The starting design is a 64-residue minibinder with two helices, modelled against a phosphoglycerate mutase family protein from the Terrabacteria group. All structures and binding effects described here are predicted by computation, not measured.

Target sequence: MQIYFIRHGRTQYNLEHRFQGGRADSPLVASGIDGAKAAGDYLRTTQFSAVYSSPQQRALDTAKYIVAANQWQPPIQIDDGLREFDFGDWDGKQEAEVQPQSYAQVIFTKPAEYRPELAGGGESYADFVTRTTSTLHRLIDQVGVASTQPLLIVSHGLVTTMTVKALMGVPVAELRAPFVVDGQVMKTVGHGIVDNDSLTVLSTTDNQHFELTTWNETGYLK

Starting design: MREDYLRSFLADMEDARRQYLEALRQVLPNARRKGISDEELARRIQGTFEEYFSQARAIFRFYF

Co-folded model of the target and the binder:
Amino acid sequence: MQIYFIRHGRTQYNLEHRFQGGRADSPLVASGIDGAKAAGDYLRTTQFSAVYSSPQQRALDTAKYIVAANQWQPPIQIDDGLREFDFGDWDGKQEAEVQPQSYAQVIFTKPAEYRPELAGGGESYADFVTRTTSTLHRLIDQVGVASTQPLLIVSHGLVTTMTVKALMGVPVAELRAPFVVDGQVMKTVGHGIVDNDSLTVLSTTDNQHFELTTWNETGYLK
Amino acid sequence: MREDYLRSFLADMEDARRQYLEALRQVLPNARRKGISDEELARRIQGTFEEYFSQARAIFRFYF
């Protein structure tokens, strides 16, 4: 079975370099919409076994553009387990608004030491990857791991990046470190996440062991 | 520019530099095992440093 991950298109908060996690949202910008349409065109001939979206509007809107272009017009199912990392009260703030000498830089450099109660609240990295990996395992079980039609997940930068890294055996302490797969350092943006409207693909035969077959593909974006 | 912000920025840059150089310990032996071309190896090394500079921009934005 193959699992396709799409990170939602670029948003206003992405342009403003604001925290945009589980509590904040902003609309897709024109380039984010164009990118979602380009991803849809790229995937137009792929028959998905199911399509799941984060409940957050930026992901749902991206999923709608992808499905609208798709030959089979599959229904979009919402799953709360696909929400972005919860930054707590930091959601909606610019990165520059959080004090650099405060606990804030720990979130980008020391994921195992990050304690949300000393920051804006929300999730630890350990709780986040537990939630997202458990969600993925459940969705794969619902479709059936033997399916020859891929599962599509439209979600977020940290959901895609951290779920894939965790399933590939990256420990929590290294979730923000360089990701090396088969002798290559994987391409990222920002603080080590996949690009907006990018495609990442995992494959599995047993819902326990995963192979990374595509990472952060952006060739179809204009 | 505050001196404590500059010191913290440079410390984070040094940690990132160390992490990306350490990643080459996985890049170079893999290339030898797979017999990839010298051109492809050079591209992989360049890609490693491009990721370091991408991270450097993110670190800079966080402090300044």

Both helices lie along a target loop that includes Ala177 to His191. On helix 1, the binder's Gln19 and Tyr20 meet the target's Pro178, and Lys34 forms a salt bridge with the target's Asp182. On helix 2, Glu51 hydrogen-bonds to the target's Thr188, and Phe62 reaches a target helix at Ala104, Gln105 and Phe108.

Each step makes replacements in the binder and is compared with the reference, the best design so far.

## Step 1

Introduced into the starting design, Ala23Glu, Arg44Tyr and Glu51Leu produce a large predicted loss in binding. No reliable pose emerges. Leucine cannot keep Glu51's hydrogen bonds to the target's Thr188, and Glu23 puts a charge near the target's nonpolar Pro178, Val180 and Val185. Either could contribute, as could losing Arg44's contact with the target's Gln184.

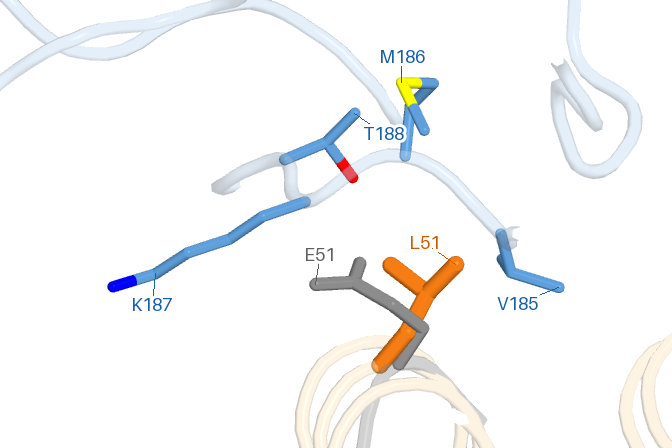
Glu51Leu laid onto the earlier pose beside the target's Val185 to Thr188, with the old side chain gray, the new one orange and target residues blue. These views use one predicted model apiece and draw its polar contacts as dashes; the text follows the consensus of the predictions, so the two can differ.

## Step 2

With Tyr5Arg, Ser8Gly and Asn30Tyr, predicted engagement with the target likely intensifies, and this variant becomes the reference. On helix 1, Tyr30 trades a hydrogen bond to the target's Asp182 for packing against Asp182 and Gly183, a surface that may suit a flat ring. Arg5 gives up the target's Pro100 and only grazes Gln99, while position 8 stays uninvolved. The binder's Tyr63 gains contact with the target's Gln99, and Lys34 loses its salt bridge. No single replacement can be credited.

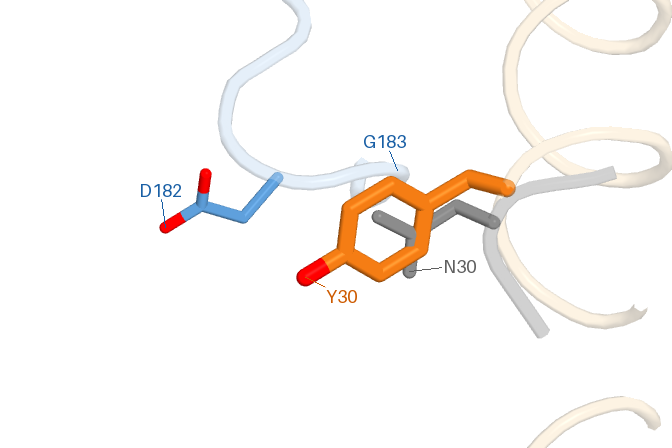
Asn30Tyr beside the target's Asp182 and Gly183.

## Step 3

The Asp12Tyr, Thr48Phe variant is predicted to be a weaker binder than the reference. Both rings find partners: Tyr12 meets the target's Phe108 and Thr109, and Phe48 adds Val180 to its Val185 contact. However, the pose shifts, and despite new hydrogen bonds elsewhere, the binder's Phe62 and Tyr63 lose the target's Gln99. The added bulk may dislodge the end of helix 2.

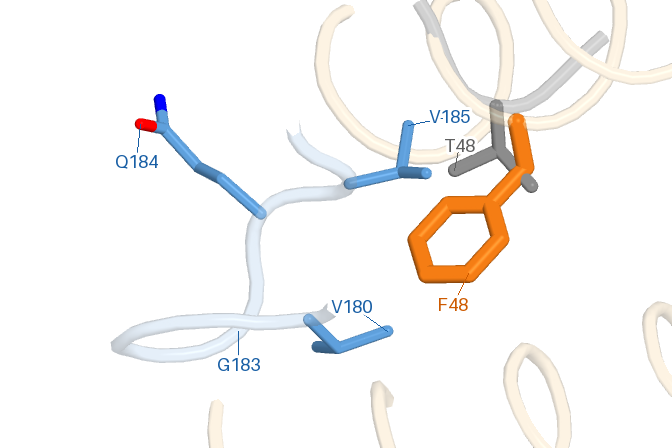
Thr48Phe with the target's Val180, Gly183, Gln184 and Val185.

## Step 4

Were the binder to take on Ala23Tyr, the expected result would be a large loss of binding. Ala23, on helix 1, sits against the target's Pro178, and the variant cannot be placed with confidence. There is probably too little room for a ring.

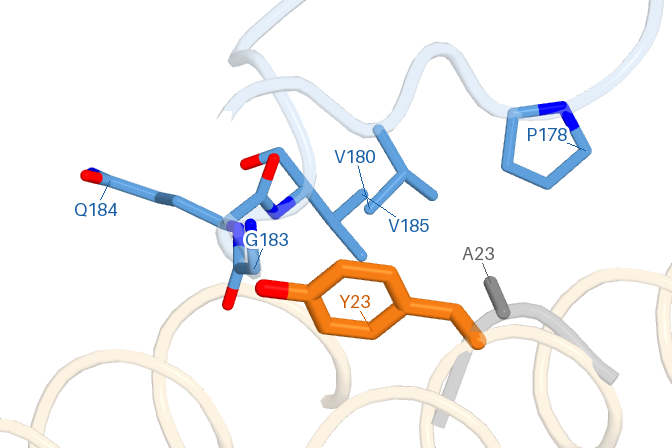
Ala23Tyr laid onto the earlier pose, with the target's Pro178, Val180 and Gly183 to Val185.

## Step 5

After Gln55Arg, the modelled interface is plausibly more stable, and the replacement is carried forward. Gln55, on helix 2, only brushes the target's Gly190 to Gly192. Arginine lies against the target's His191 and hydrogen-bonds to the backbone of Arg176, so its greater reach seems to tie together both ends of this stretch of loop.

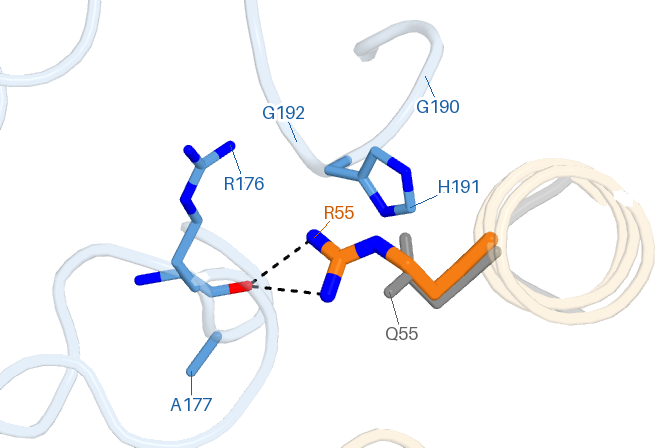
Gln55Arg with the target's Arg176, Ala177 and Gly190 to Gly192.

## Step 6

Introduced into the reference, Arg44Met produces a large predicted loss in binding. In the reference, Arg44 on helix 2 hydrogen-bonds to the backbone of the target's Asp182 and Gly183. Methionine has no donor groups on its side chain, which may explain why no dependable pose remains.

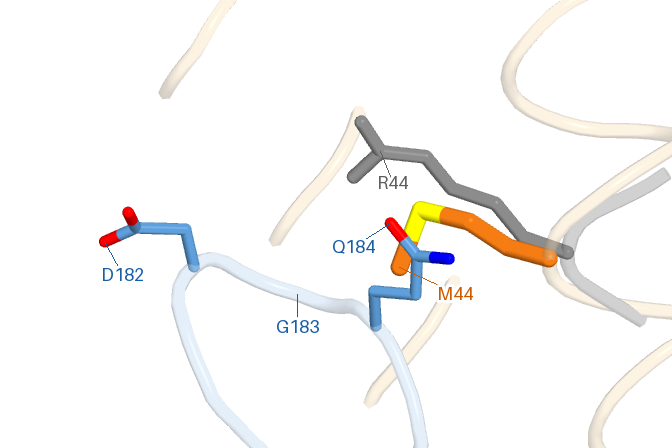
Arg44Met laid onto the earlier pose, with the target's Asp182 to Gln184.

## Step 7

With Tyr20Met, Val27Thr and Glu51Asn, predicted engagement likely fades sharply. The pose becomes uncertain. The replacements remove the ring on the target's Pro178, add polarity near its Gly183 and Val185, and shorten the partner of its Thr188. Their effects cannot be separated.

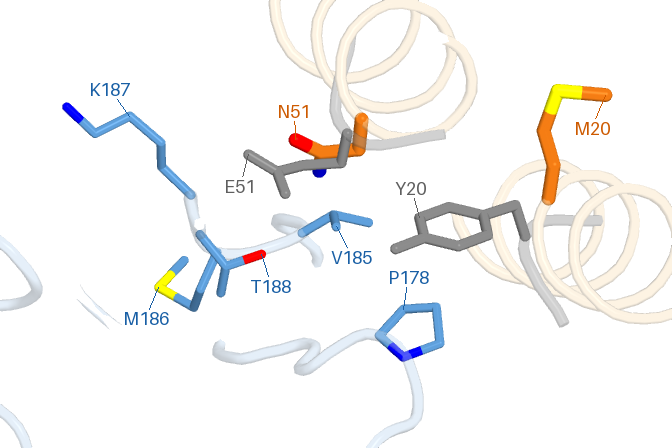
Glu51Asn and Tyr20Met laid onto the earlier pose, with the target's Pro178 and Val185 to Thr188.

## Step 8

The Glu51Gln variant is predicted to bind about as well as the reference, which stays in place. Glutamine loses contact with the target's Met186 but keeps the hydrogen bonds to Thr188, including its backbone. This suggests that hydrogen bonding matters more here than negative charge.

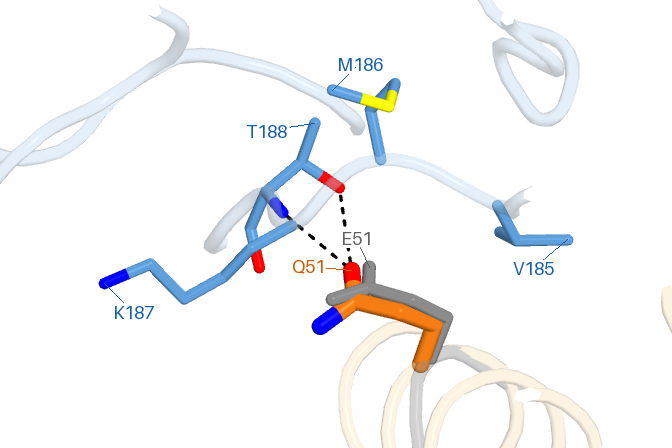
Glu51Gln beside the target's Val185 to Thr188.

## Step 9

Were the binder to take on Glu51Met, Arg61His and Tyr63Glu, the expected result would be a large loss of binding. Met51 touches only the target's Lys187, forfeiting the bonds to Thr188. His61 and Glu63 no longer hold the target's His17 and Gln99, respectively. With helix 2 loosened in several places, the pose shifts, and the binder's Gln19 and Tyr20 also leave the target's Pro178.

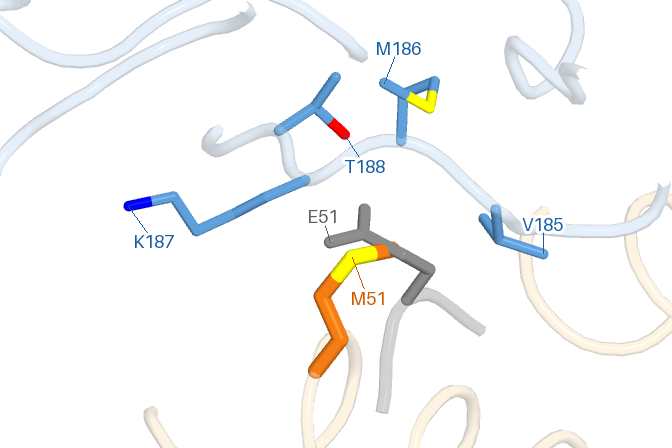
Glu51Met beside the target's Val185 to Thr188.

## Step 10

After Gln26Lys and Glu51Asp, the modelled interface is plausibly more stable, and both replacements enter the reference. Lys26 rests on the target's Val180, as glutamine did. Asp51 drops the target's Met186 and Lys187 but keeps Val185 and the Thr188 hydrogen bonds. The binder's Ser54 now bonds to the Thr188 backbone too, and Val27 settles against the target's Gly183. The shorter acid may let the loop sit closer, though neither replacement is tested alone.

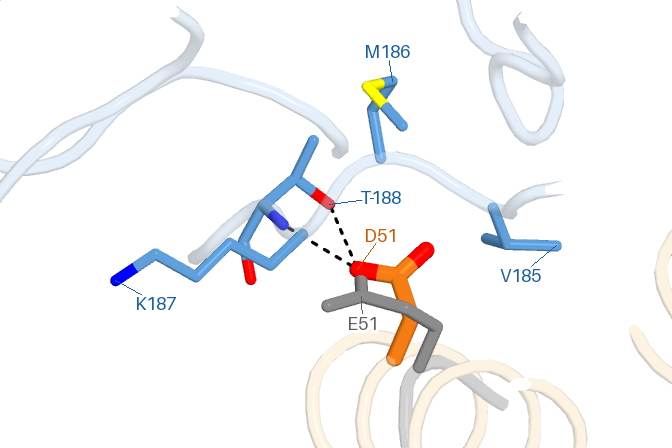
Glu51Asp beside the target's Val185 to Thr188.

## Step 11

Introduced into the reference, Tyr63Phe produces a large predicted loss in binding. Removing just the hydroxyl at the end of helix 2 leaves no trustworthy pose. Tyr63 leans on the target's Gln99 without a hydrogen bond, so the contacts do not explain a loss this large.

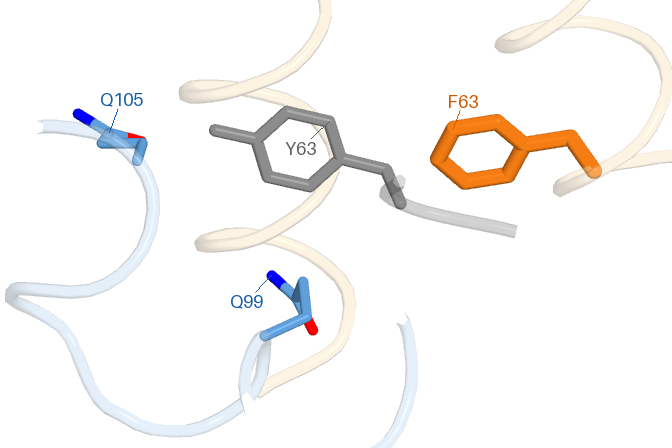
Tyr63Phe laid onto the earlier pose, with the target's Gln99 and Gln105.

## Step 12

With Gln19Glu, Asp51Ser and Arg55Leu, predicted engagement likely fades sharply. The binder adopts a different pose, with Glu19 at the target's Val29 and Ala30, Leu55 at its Leu15 and Glu16, and Ser51 without a partner. Losing the bonds to the target's Thr188 and Arg176 together may release the loop.

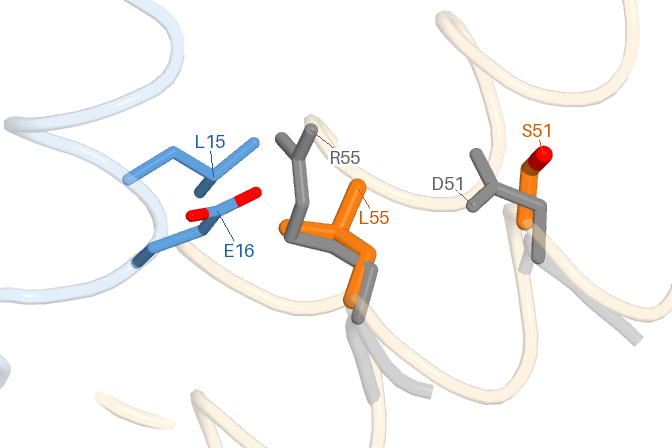
Arg55Leu and Asp51Ser, with the old binder laid onto the new pose, by the target's Leu15 and Glu16.

## Step 13

The Tyr30Trp variant is predicted to be a weaker binder than the reference. Tryptophan covers the same target residues, Asp182 and Gly183, but the binder's Lys26 loses the target's Val180, and Tyr63 takes over Phe62's contact with the target's Gln105. The larger ring seems to disturb the fit without reaching anything new.

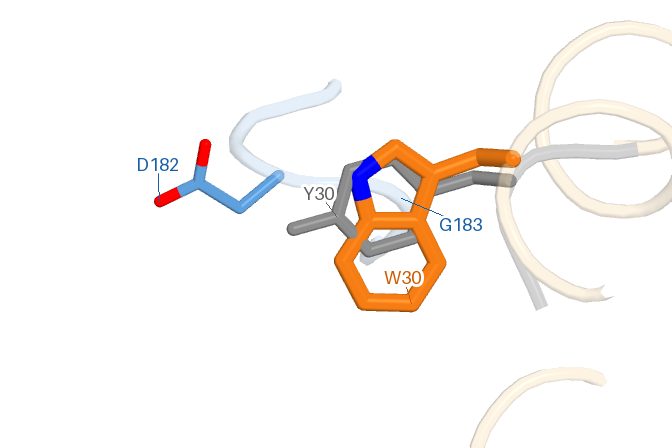
Tyr30Trp beside the target's Asp182 and Gly183.

## Step 14

Were the binder to take on Tyr20Leu and Ala58Val, the expected result would be a large loss of binding. Leu20 loses the target's Pro178, while Val58 stays against Gly190 and His191. The binder's Asp51 and Arg55 pick up Pro178, but Asp51 and Ser54 lose their bonds to the target's Thr188 backbone. The missing ring, crowding by valine, or both may be responsible.

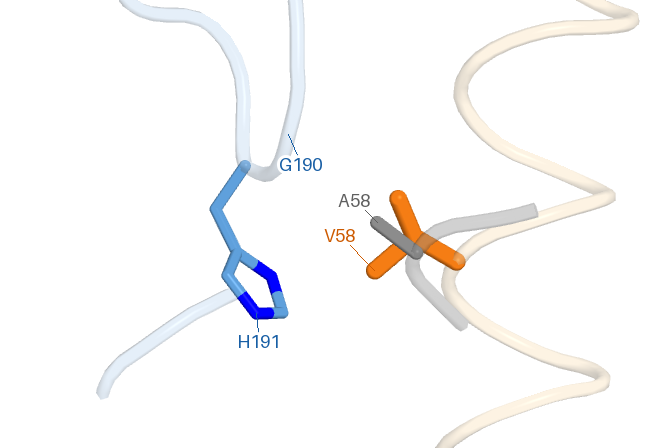
Ala58Val beside the target's Gly190 and His191.

## Step 15

After Tyr20Leu and Arg61Glu, the modelled interface is plausibly far less stable. Leu20 again misses the target's Pro178, and Glu61 loses arginine's hydrogen bond and packing with the target's His17. The pose shifts, bringing the binder's Asp12 near the target's like-charged Glu95.

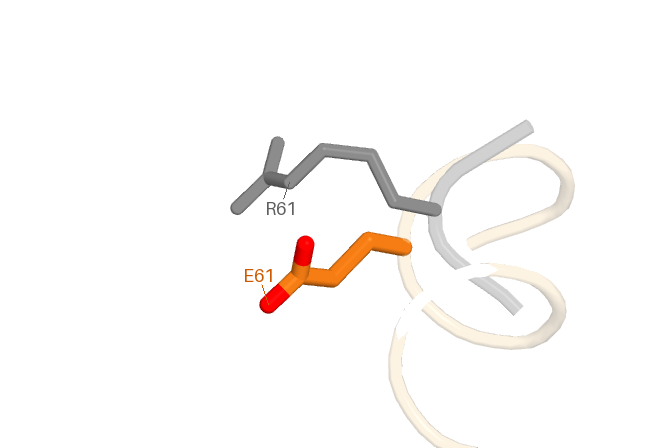
Arg61Glu, with the old binder laid onto the new pose and no target residue near enough to draw.

## Step 16

Introduced into the reference, Tyr20Gln produces a predicted loss in binding. Gln20 makes no lasting target contact, the binder's Ala23 also leaves the target's Pro178, and Asp51 loses its bond to the target's Thr188 backbone. Aromatic rings pack well against proline, and this lone replacement suggests that Tyr20 helps hold the loop in position.

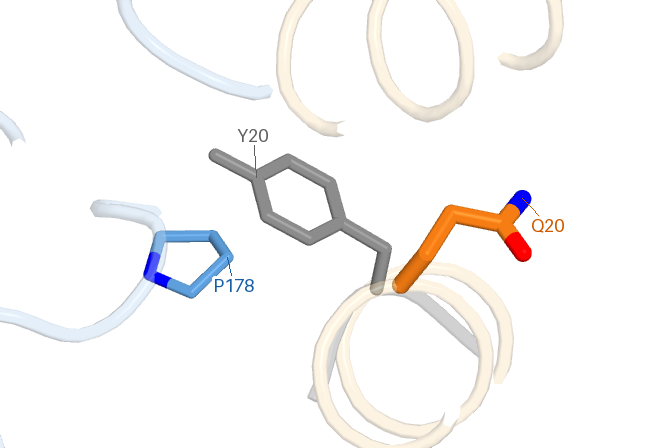
Tyr20Gln near the target's Pro178.

## Step 17

With Phe62Leu, predicted engagement likely remains steady, and the reference is unchanged. Leucine keeps the target's Glu95, Gln99 and Phe108 but loses Ala104 and Gln105. The hydrogen bond to Gln99 passes from the binder's Arg5 to Tyr63. A smaller hydrophobic side chain appears sufficient here.

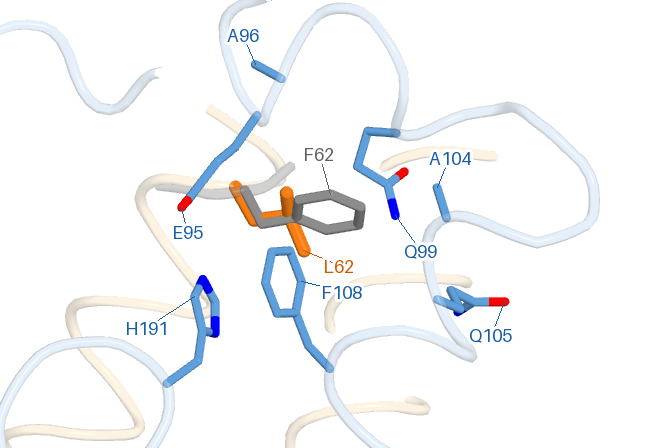
Phe62Leu among the target's Glu95, Ala96, Gln99, Ala104, Gln105, Phe108 and His191.

## Step 18

The Gly8Phe, Asp12Val, Tyr63Lys variant is predicted to be a far weaker binder than the reference. No convincing pose is found. In the reference, Gly8 has no partner, Asp12 touches the target's Thr109, and Tyr63 meets its Gln99. Given step 11, losing Tyr63 is a plausible cause, but the other replacements may contribute.

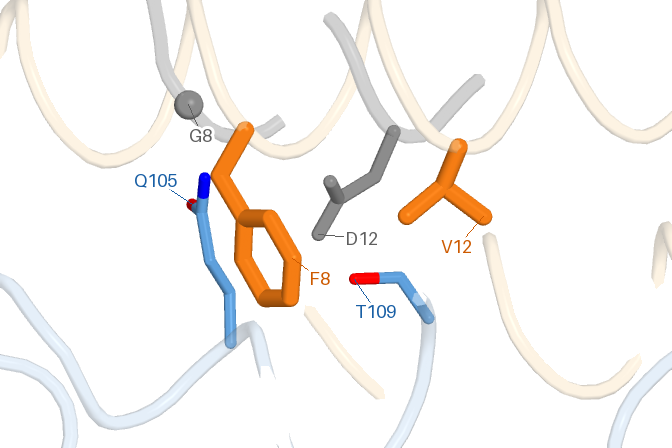
Gly8Phe and Asp12Val laid onto the earlier pose, with the target's Gln105 and Thr109.

## The resulting design

The best design is the step 10 reference, carrying Tyr5Arg, Ser8Gly, Gln26Lys, Asn30Tyr, Glu51Asp and Gln55Arg. It is predicted to bind far better than the starting design, with a confidently modelled interface.

Final design: MREDRLRGFLADMEDARRQYLEALRKVLPYARRKGISDEELARRIQGTFEDYFSRARAIFRFYF

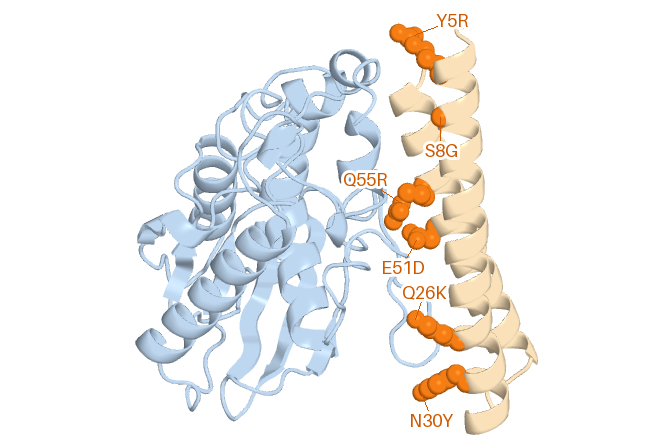
The whole final complex, with the target pale blue, the binder pale orange and side chains that differ from the start as orange spheres.

## What this target wants

The predictions favor a binder that holds the target's Arg176 to Gly192 loop through hydrogen bonds, largely to its backbone. Helix 2 supplies them: Arg44 to the target's Asp182 and Gly183, Arg55 to its Arg176, and Asp51 and Ser54 to its Thr188. Position 51 appears to need a hydrogen-bonding group, with aspartate, glutamate and glutamine all workable. Other residues there appear only in combinations with much weaker predicted binding.

On helix 1, the predictions favor Tyr20 and a small residue at 23 against the target's Pro178, and tyrosine over tryptophan at 30. At the end of helix 2, they favor phenylalanine or leucine at 62 and tyrosine specifically at 63. Arg61, which bonds to the target's His17, also seems worth keeping, though it is never replaced alone.

They argue against removing the hydrogen-bonding groups that hold the loop, and against adding bulk at 23 or at 12 and 48 together. New contacts seem to help only when the existing anchors stay in place.